Supplementary Note: Sequential mutation of a nanobody against the RuvC endonuclease of a Spirochaetota bacterium

The target site poses a mixed chemical problem. Part of it is a greasy strand surface interrupted by an arginine. Beside this lies a polar stretch where a lysine, a glutamate, a tyrosine and an asparagine follow one another, with exposed backbone groups that can hydrogen-bond. A binder must cover the first without burying unpaired polar groups and satisfy the second without misplacing charge. The target is the crossover junction endodeoxyribonuclease RuvC, an enzyme that cuts Holliday junctions during DNA recombination. The binder is a nanobody, whose three variable loops (CDR1 to CDR3) supply most of the contacts.

All structures were modelled, and each effect reported below rests on an interface score from a structure prediction model; nothing was measured. Residues are numbered sequentially along each chain, so nanobody numbers may differ from antibody schemes. Each round was compared with the incumbent, the best design so far.

Target sequence: MIPVLGIDPGLAHAGWGIILHDGMRSRYVAHGVIKTDSKSPMTDRLLCLYEELGRVIKEYNPVTAGIETLYFAKNVSSAMPVAEARGALILCMAKHHLTVGEYTPLQIKQAVVGTGRADKHQVQSMVALLLKLKDVPRPDHAADALAAALCHAHSGGLS

Starting nanobody sequence: QVQLQESGGGLVQPGGSLRLSCAASGDTSDIYLMGWYRQSPGKQRELVATINILGVTRHVYSVKGRFTISRENAKNAWYLQMNSLKPEDTGVYYCHAKVVEKPSSWGQGTQVTVSS

Modelled complex:
């Protein structure tokens, strides 16, 4: 079984999750959230994301990662900070030579729940079920990161 | 249960080298990540390096280029080659194994002292 990283990008909160996968089965390892200070300059916040994810990568040594593709909603101005955070996280993964798969929300829902029409609660509940967890992982960003890791692992992102 | 035993620590002058060894015994088939941590006096235990079952290595910035983690699959062993040692590398070095669906296993630690 090899470690697979999942990322739920965000500037204030970036979720990460680690699972093990052997081509058929997935097992839970760890999850967390990187928090940045909204009162800090953007450069410091992006550096925090980069450095903290680097520590996770060194500790768990994943070789591949799944990340949600940025999906534009009606409010472009709220999407820009997420895009900047996403760029810093992808750069970190590239620096550590991870192969990175990108997935739409629809792809993640389809892979985890079996339908692209699933809501967030259904996705998070299925993450807990698939990883044999007692409760839905908290905070929500971490559960979403584990969903991205599961999506990537089952999409053959290990090849 | 996985049992880990370190060897190779000691006293060395700045600029010197040491090679730490970790031998794993017991239920070693479920180990998926092997590593080295260290604890300097008055500080928390910190990561030094990891190696996975595919042989991919990662090192923390403070030791990159000086320390090299490696493994020997047939012996259930992994190593830390420490070159260009500095006084700030002084501490107790622990080998560590992450095990599928079980708590991590730790060695008892080996002292490394870098002093003139």
């Amino acid at each position: 079984m090899i470690p697979v990283l999942g990322i739920d990008p965000g500037l204030a909160h970036a979720g990460w999750g680690i699972i093990l996968h052997d081509g058929m089965r997935s097992r839970y390892v760890a999850h967390g959230v990187i928090k940045t200070d909204s009162k800090s300059p953007m450069t410091d916040r992006l550096l925090c994301l980069y450095e903290e994810l680097g520590r996770v990568i060194k500790e768990y040594n994943p070789v591949t990662a799944g990340i949600e593709t940025l999906y534009f909603a009606k409010n472009v101005s709220s999407a820009m900070p997420v895009a900047e955070a996403r760029g810093a996280l992808i750069l970190c993964m590239a620096k550590h030579h991870l192969t990175v798969g990108e997935y739409t929300p629809l792809q993640i829902k389809q892979a985890v729940v079996g339908t692209g029409r699933a809501d967030k609660h259904q996705v998070q509940s299925m993450v807990a079920l698939l990883l044999k967890l007692k409760d839905v992982p908290r905070p929500d960003h971490a559960a979403d990161a584990l969903a991205a890791a599961l999506c990537h692992a089952h999409s053959g992102g290990l090849s | 249960q996985v049992q880990l035993q370190e060897s190779g620590g000691g006293l060395v002058q700045p600029g010197g080298s040491l090679r730490l060894s970790c031998a794993a015994s017991g239920d070693t088939s479920d180990i998926y990540l092997m590593g080295w941590y260290r604890q300097s006096p008055g500080k928390q235990r910190e990561l030094v390096a990891t190696i996975n079952i595919l042989g991919v290595t990662r090192h923390v910035y403070s030791v990159k280029g000086r320390f090299t983690i490696s493994r020997e699959n047939a012996k259930n062993a992994w190593y830390l080659q420490m070159n260009s040692l500095k006084p700030e590398d002084t501490g107790v070095y622990y080998c560590h194994a992450k095990v599928v669906e079980k708590p991590s296993s730790w060695g008892q630690g080996t002292q490394v002292t870098v002093s003139s």

In the starting model, binder Tyr32 and Leu33 (CDR1) covered target Leu20, Val29, Tyr60 and Asn61. Thr50, Asn52, Leu54, Val56 and Arg58 (CDR2) lined the stretch from Ile57 to Val63, with Leu54 also reaching Ile2. In CDR3, Lys98 and Glu101 formed salt bridges with target Glu59 and Arg27.

Round 1. The mutations were Tyr32Leu and Leu33Val, both in CDR1. Together they were expected to help, and both were carried forward. Tyr32 had lain against target Leu20 and Val29; Leu32 kept both and added Pro3. Val33 held Tyr60 but lost Asn61. Losing the tyrosine hydroxyl from a greasy patch may have contributed, though the two changes were not separated.

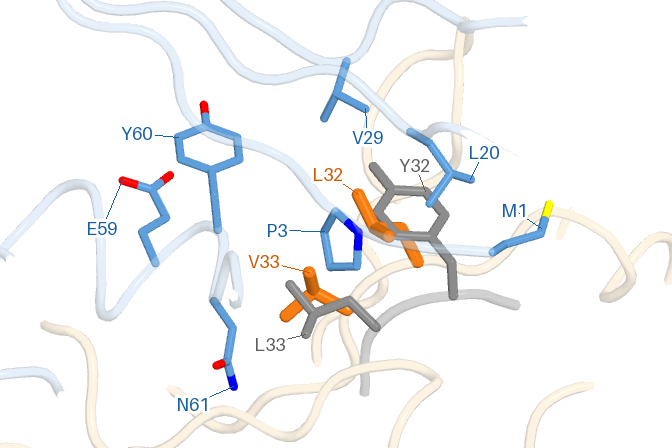
Close-up of Tyr32Leu and Leu33Val, with the old side chains gray, the new ones orange and target residues, including Pro3, Leu20, Val29 and Tyr60, blue. Each close-up shows one of several predicted models, with close polar atoms joined by dashes; a bond that most other predictions lack is treated as absent in the text.

Round 2. Leu32Phe in CDR1 was paired with Asn52Thr in CDR2. The pair was predicted to destabilize the complex severely, and the incumbent stayed. Leu32 had covered Pro3, Leu20 and Val29, while the Asn52 side chain had hydrogen-bonded to the backbone of target Asn61. The model settled on no reliable placement for the variant, so its contacts cannot say which mutation was at fault.

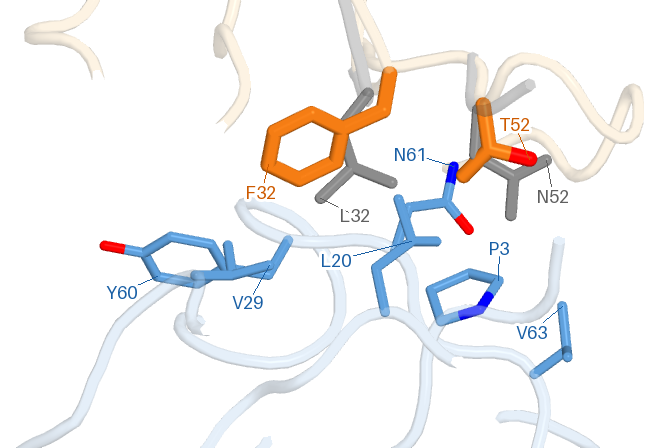
Close-up of Leu32Phe and Asn52Thr laid onto the earlier design's pose, with target Pro3, Leu20, Val29 and Asn61.

Round 3. Ile53Glu in CDR2 and Lys98Glu in CDR3 were tried together. Predicted affinity was far lower, and neither was kept. Ile53 had touched target Met1; Lys98 had contacted Tyr60 and paired with Glu59. No dependable binding pose emerged. A plausible reason is that Glu98 would set a negative charge near the negative Glu59.

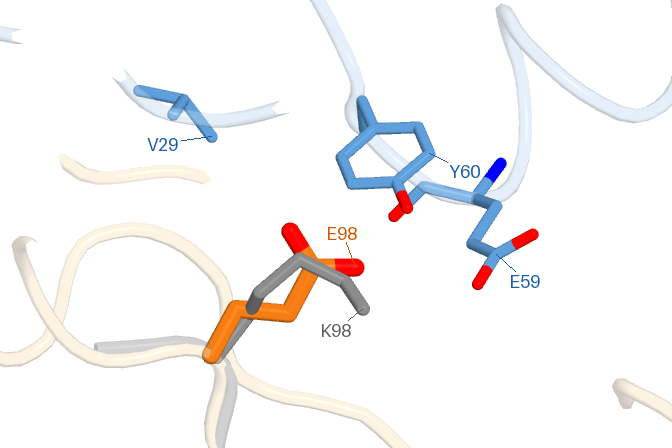
Close-up of Lys98Glu laid onto the earlier design's pose, with target Val29, Glu59 and Tyr60.

Round 4. Two CDR2 residues were changed, Ile51Ser and Arg58Val. The modelled interface deteriorated greatly, and the incumbent was retained. Ile51 had made only marginal contact with target Asn61. Arg58 had done much more, lying against Ile57, Lys58 and Asn61 and hydrogen-bonding to Asn61 and to the backbone of Pro62 and His96. Valine cannot form such side-chain hydrogen bonds, which probably mattered, although the variant's pose was uncertain.

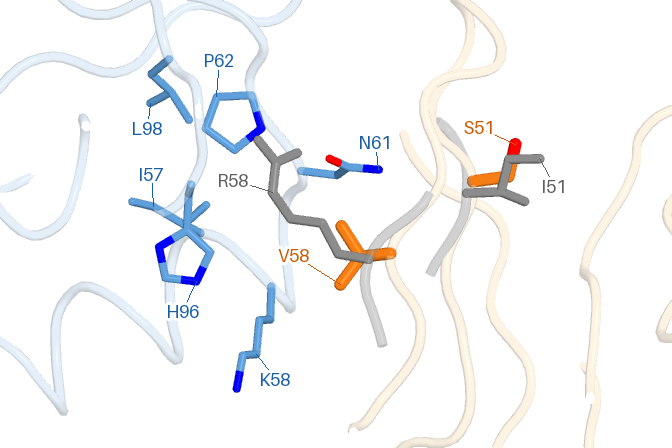
Close-up of Arg58Val and Ile51Ser, with target Ile57, Lys58, Asn61, Pro62 and His96.

Round 5. Leu32Phe returned, now with Glu101Gly in CDR3. This pair came out ahead in the prediction, and both mutations entered the incumbent. Phe32 kept Leu20 and Val29 but gave up Pro3, while Gly101 lost the salt bridge with target Arg27 and left only a faint contact there. Phenylalanine's larger, nonpolar ring may suit the greasy patch, but the pairing leaves its share of the gain unproven.

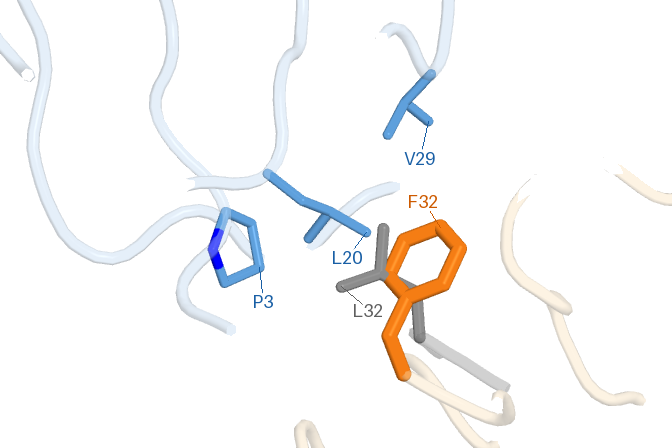
Close-up of Leu32Phe, with target Pro3, Leu20 and Val29.

Round 6. Lys98Leu and Gly101Glu were introduced in CDR3, the second restoring the original residue. The modelled interface improved, and both were carried forward. Leu98 stayed against target Tyr60 but gave up Lys98's salt bridge with Glu59; Glu101 regained its own with Arg27. Val33 also recovered Asn61, and Val100 recovered Met1. An uncharged side chain may suit the tyrosine ring, but the gain belongs to the pair.

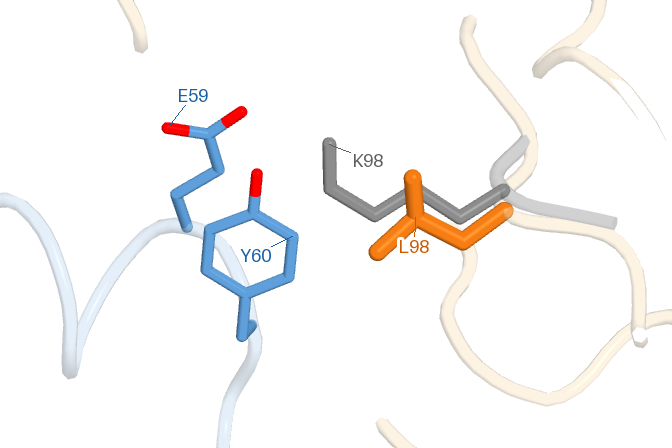
Close-up of Lys98Leu, with target Glu59 and Tyr60.

Round 7. Val56Asp in CDR2 was combined with Glu101Ile in CDR3. The combination was expected to hurt badly, and the incumbent stood. Val56 had offered a backbone hydrogen bond to target Asn61, and Glu101 had paired with Arg27. The variant had no trustworthy pose. Isoleucine cannot replace the lost charge pairing, but that alone may not account for so large a drop.

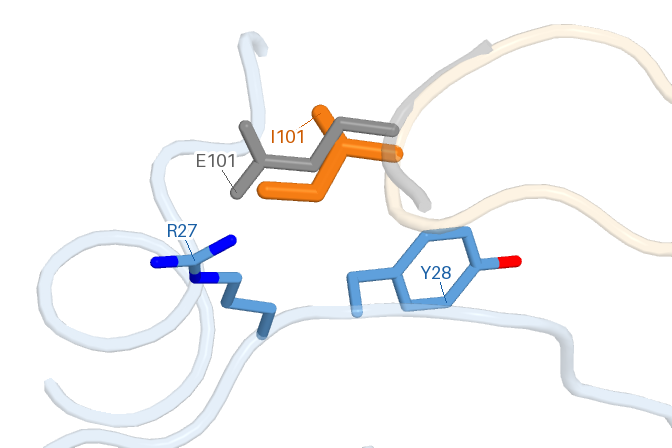
Close-up of Glu101Ile laid onto the earlier design's pose, with target Arg27 and Tyr28.

Round 8. Val56Ser and Arg58His, both in CDR2, were tested next. Predicted affinity was lower, and the mutations were dropped. Ser56 kept the backbone hydrogen bond to target Asn61 and added one from its side chain. His58 still lay against Ile57, Lys58, Asn61 and His96 but lost every hydrogen bond Arg58 had made. That loss is the likelier cause, since contacts at position 56 had grown.

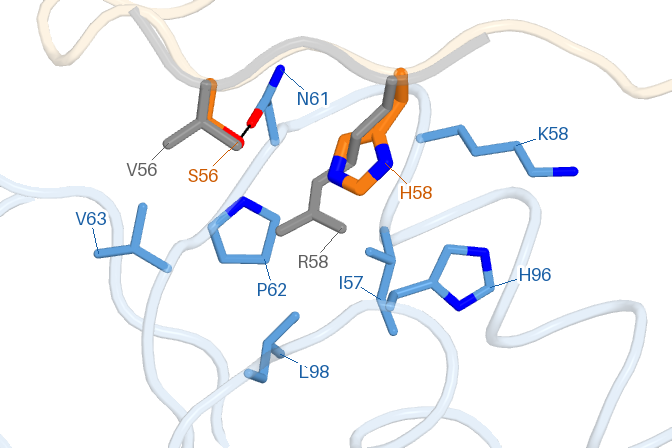
Close-up of Arg58His and Val56Ser, with target Ile57, Lys58, Asn61, Pro62 and His96.

Round 9. Thr50Asp in CDR2 accompanied Leu98Phe in CDR3. The pair fell far behind in the prediction, leaving the incumbent unchanged. Thr50 had contacted target Glu59 and hydrogen-bonded to the Lys58 backbone and to Asn61; Leu98 had rested on Tyr60. The model gave no firm pose. Aspartate's negative charge near Glu59 is a reasonable suspect, but Phe98 was not tested separately.

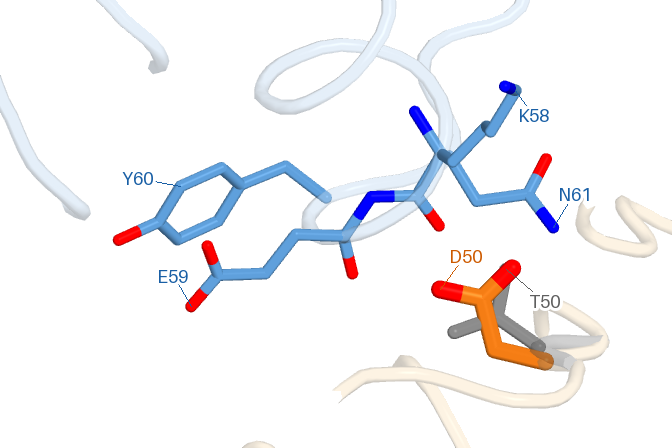
Close-up of Thr50Asp laid onto the earlier design's pose, with target Lys58, Glu59, Tyr60 and Asn61.

Round 10. Asn52Gly and Ile53Pro altered neighbouring positions in CDR2. The prediction was essentially unchanged, and the incumbent was kept. Gly52 lost the hydrogen bonds Asn52 had made to target Asn61 and its backbone, and Pro53 exchanged Met1 for Pro3. Thr50 and Arg58 each lost a hydrogen bond to Asn61 as well. The contacts do not explain why so many losses cost so little.

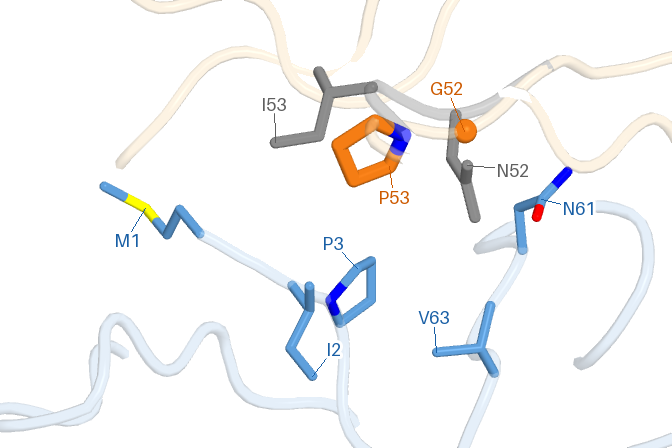
Close-up of Asn52Gly and Ile53Pro, with target Met1, Pro3 and Asn61.

Round 11. Thr50Ser and Leu54His were made in CDR2. They were predicted to destabilize the complex, and neither was adopted. Ser50 preserved Thr50's hydrogen bonds to target Asn61 and the Lys58 backbone but lost contact with Glu59. His54 gained a hydrogen bond to the Met1 backbone and kept Ile2, but lost Val63. Replacing greasy leucine with a more polar ring may have weakened this nonpolar contact.

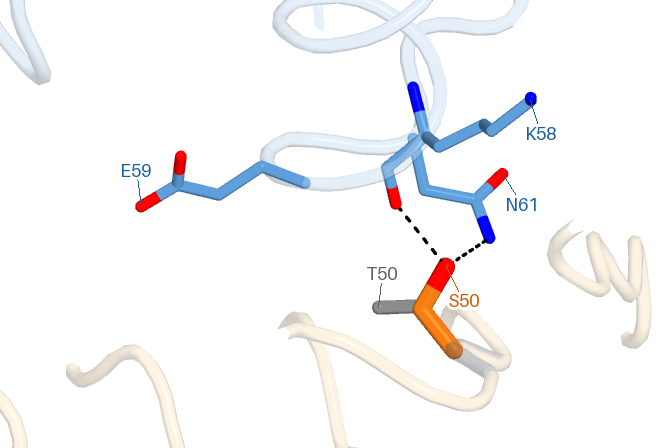
Close-up of Thr50Ser, with target Lys58, Glu59 and Asn61.

Round 12. Gly55Asp in CDR2 and Val99Ile in CDR3 formed the next pair. The modelled interface held level, and the incumbent remained. Neither position had a steady target contact before or after, which fits the flat result. The one recorded loss was between Val33 and target Asn61.

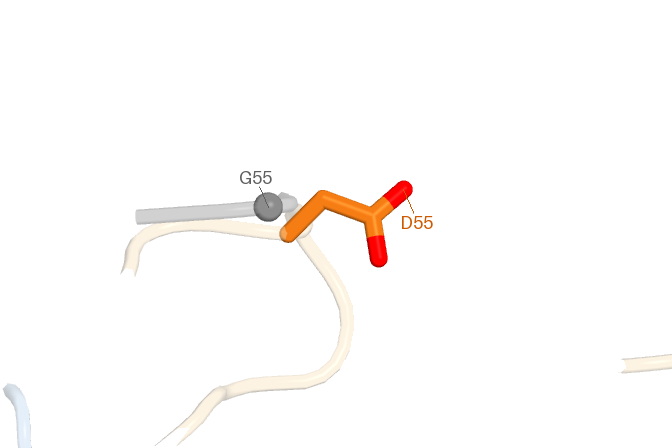
Close-up of Gly55Asp, with no target residue close enough to be drawn.

Round 13. Val100Ala and Glu101Gly shortened two adjacent CDR3 side chains. Predicted affinity was about the same, so the incumbent was not replaced. Val100 had touched target Met1, Leu20 and Arg27; Ala100 barely reached the last two. Gly101 again gave up the salt bridge with Arg27. These contacts thus appeared to add little net benefit in the model, perhaps because pairing charges also costs them their water.

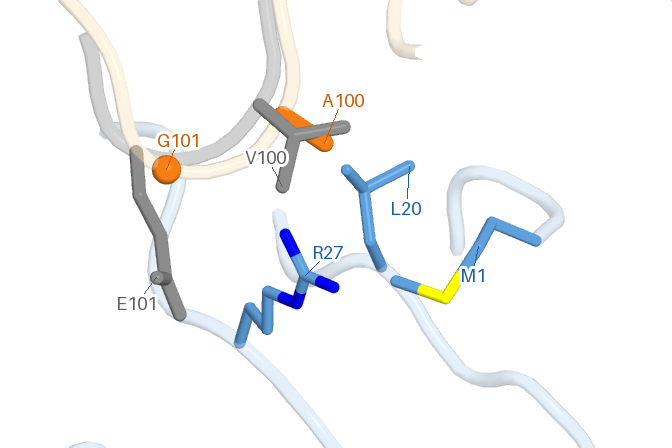
Close-up of Val100Ala and Glu101Gly, with target Met1, Leu20 and Arg27.

Round 14. Phe32Val in CDR1 was joined to Arg58Phe in CDR2. The pair was expected to hurt severely, and the incumbent survived. Val32 held target Leu20 but lost Val29. Phe58 kept only Lys58, losing Arg58's hydrogen bonds and its contacts with Ile57, Asn61 and His96. New contacts elsewhere, including a salt bridge from Asp30 to Arg27, did not compensate. Phenylalanine's inability to hydrogen-bond through its side chain probably contributed.

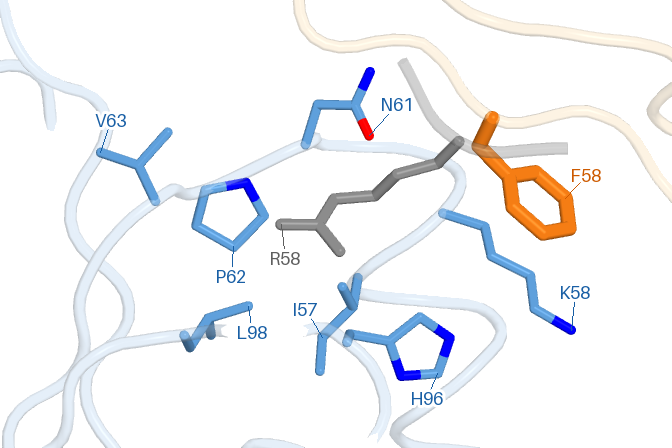
Close-up of Arg58Phe, with target Ile57, Lys58, Asn61, Pro62 and His96.

Round 15. Val33Asn in CDR1 and Val100Glu in CDR3 were tried together. Predicted affinity was much lower, and both were rejected. Asn33 gained hydrogen bonds to target Asn61 and the Glu59 backbone, while Glu100 kept Val100's contacts and added a salt bridge with Arg27. Asn52 lost a hydrogen bond to Asn61, and Ile53 lost Met1. The added polar groups may have cost more to bury than they returned.

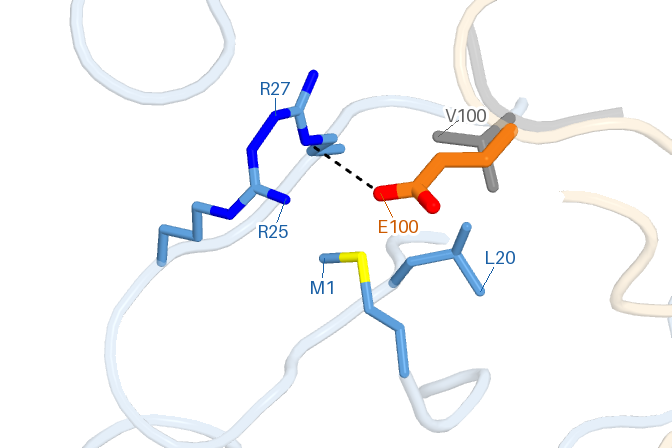
Close-up of Val100Glu, with target Met1, Leu20, Arg25 and Arg27.

The incumbent from round 6 was therefore the overall best, and it was predicted to bind far better than the starting design. It differed by three mutations: Tyr32Phe, Leu33Val and Lys98Leu.

Final nanobody sequence: QVQLQESGGGLVQPGGSLRLSCAASGDTSDIFVMGWYRQSPGKQRELVATINILGVTRHVYSVKGRFTISRENAKNAWYLQMNSLKPEDTGVYYCHALVVEKPSSWGQGTQVTVSS

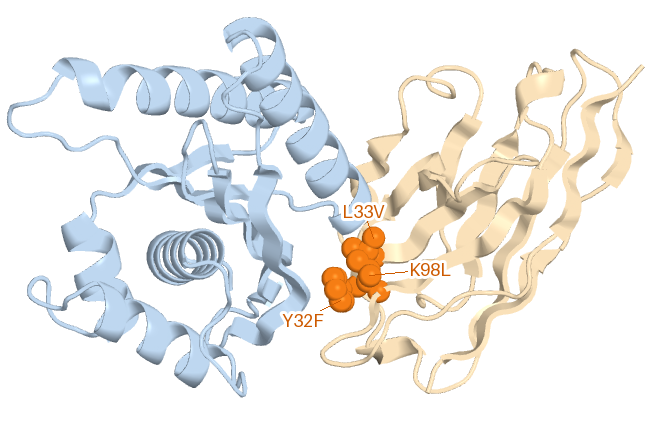
The whole final complex, with the target pale blue, the binder pale orange and the side chains that differ from the start shown as orange spheres.

What this target wants from a binder. The predictions favored a nonpolar side chain at position 32 against target Leu20 and Val29, with phenylalanine in the best design. Small, greasy valine served at position 33, and leucine at position 98 against Tyr60. Arg58 looked most important: valine, histidine and phenylalanine all accompanied losses, and all lacked its hydrogen bonds to Asn61 and the backbone of Pro62 and His96. Thr50 and Leu54 also seemed worth keeping, though their milder replacements were tested only together.

Other positions were more forgiving. Asn52 and Ile53 tolerated glycine and proline as a pair, and the Val100 and Glu101 contacts could be trimmed together at little predicted cost. The Arg27 salt bridge was therefore optional in the model. The predictions advised against acidic side chains at positions 50 and 98, near target Glu59, and against added polarity at positions 33 and 100, where new hydrogen bonds and a salt bridge accompanied a large loss. Because every round changed two residues, these single-position lessons remain provisional.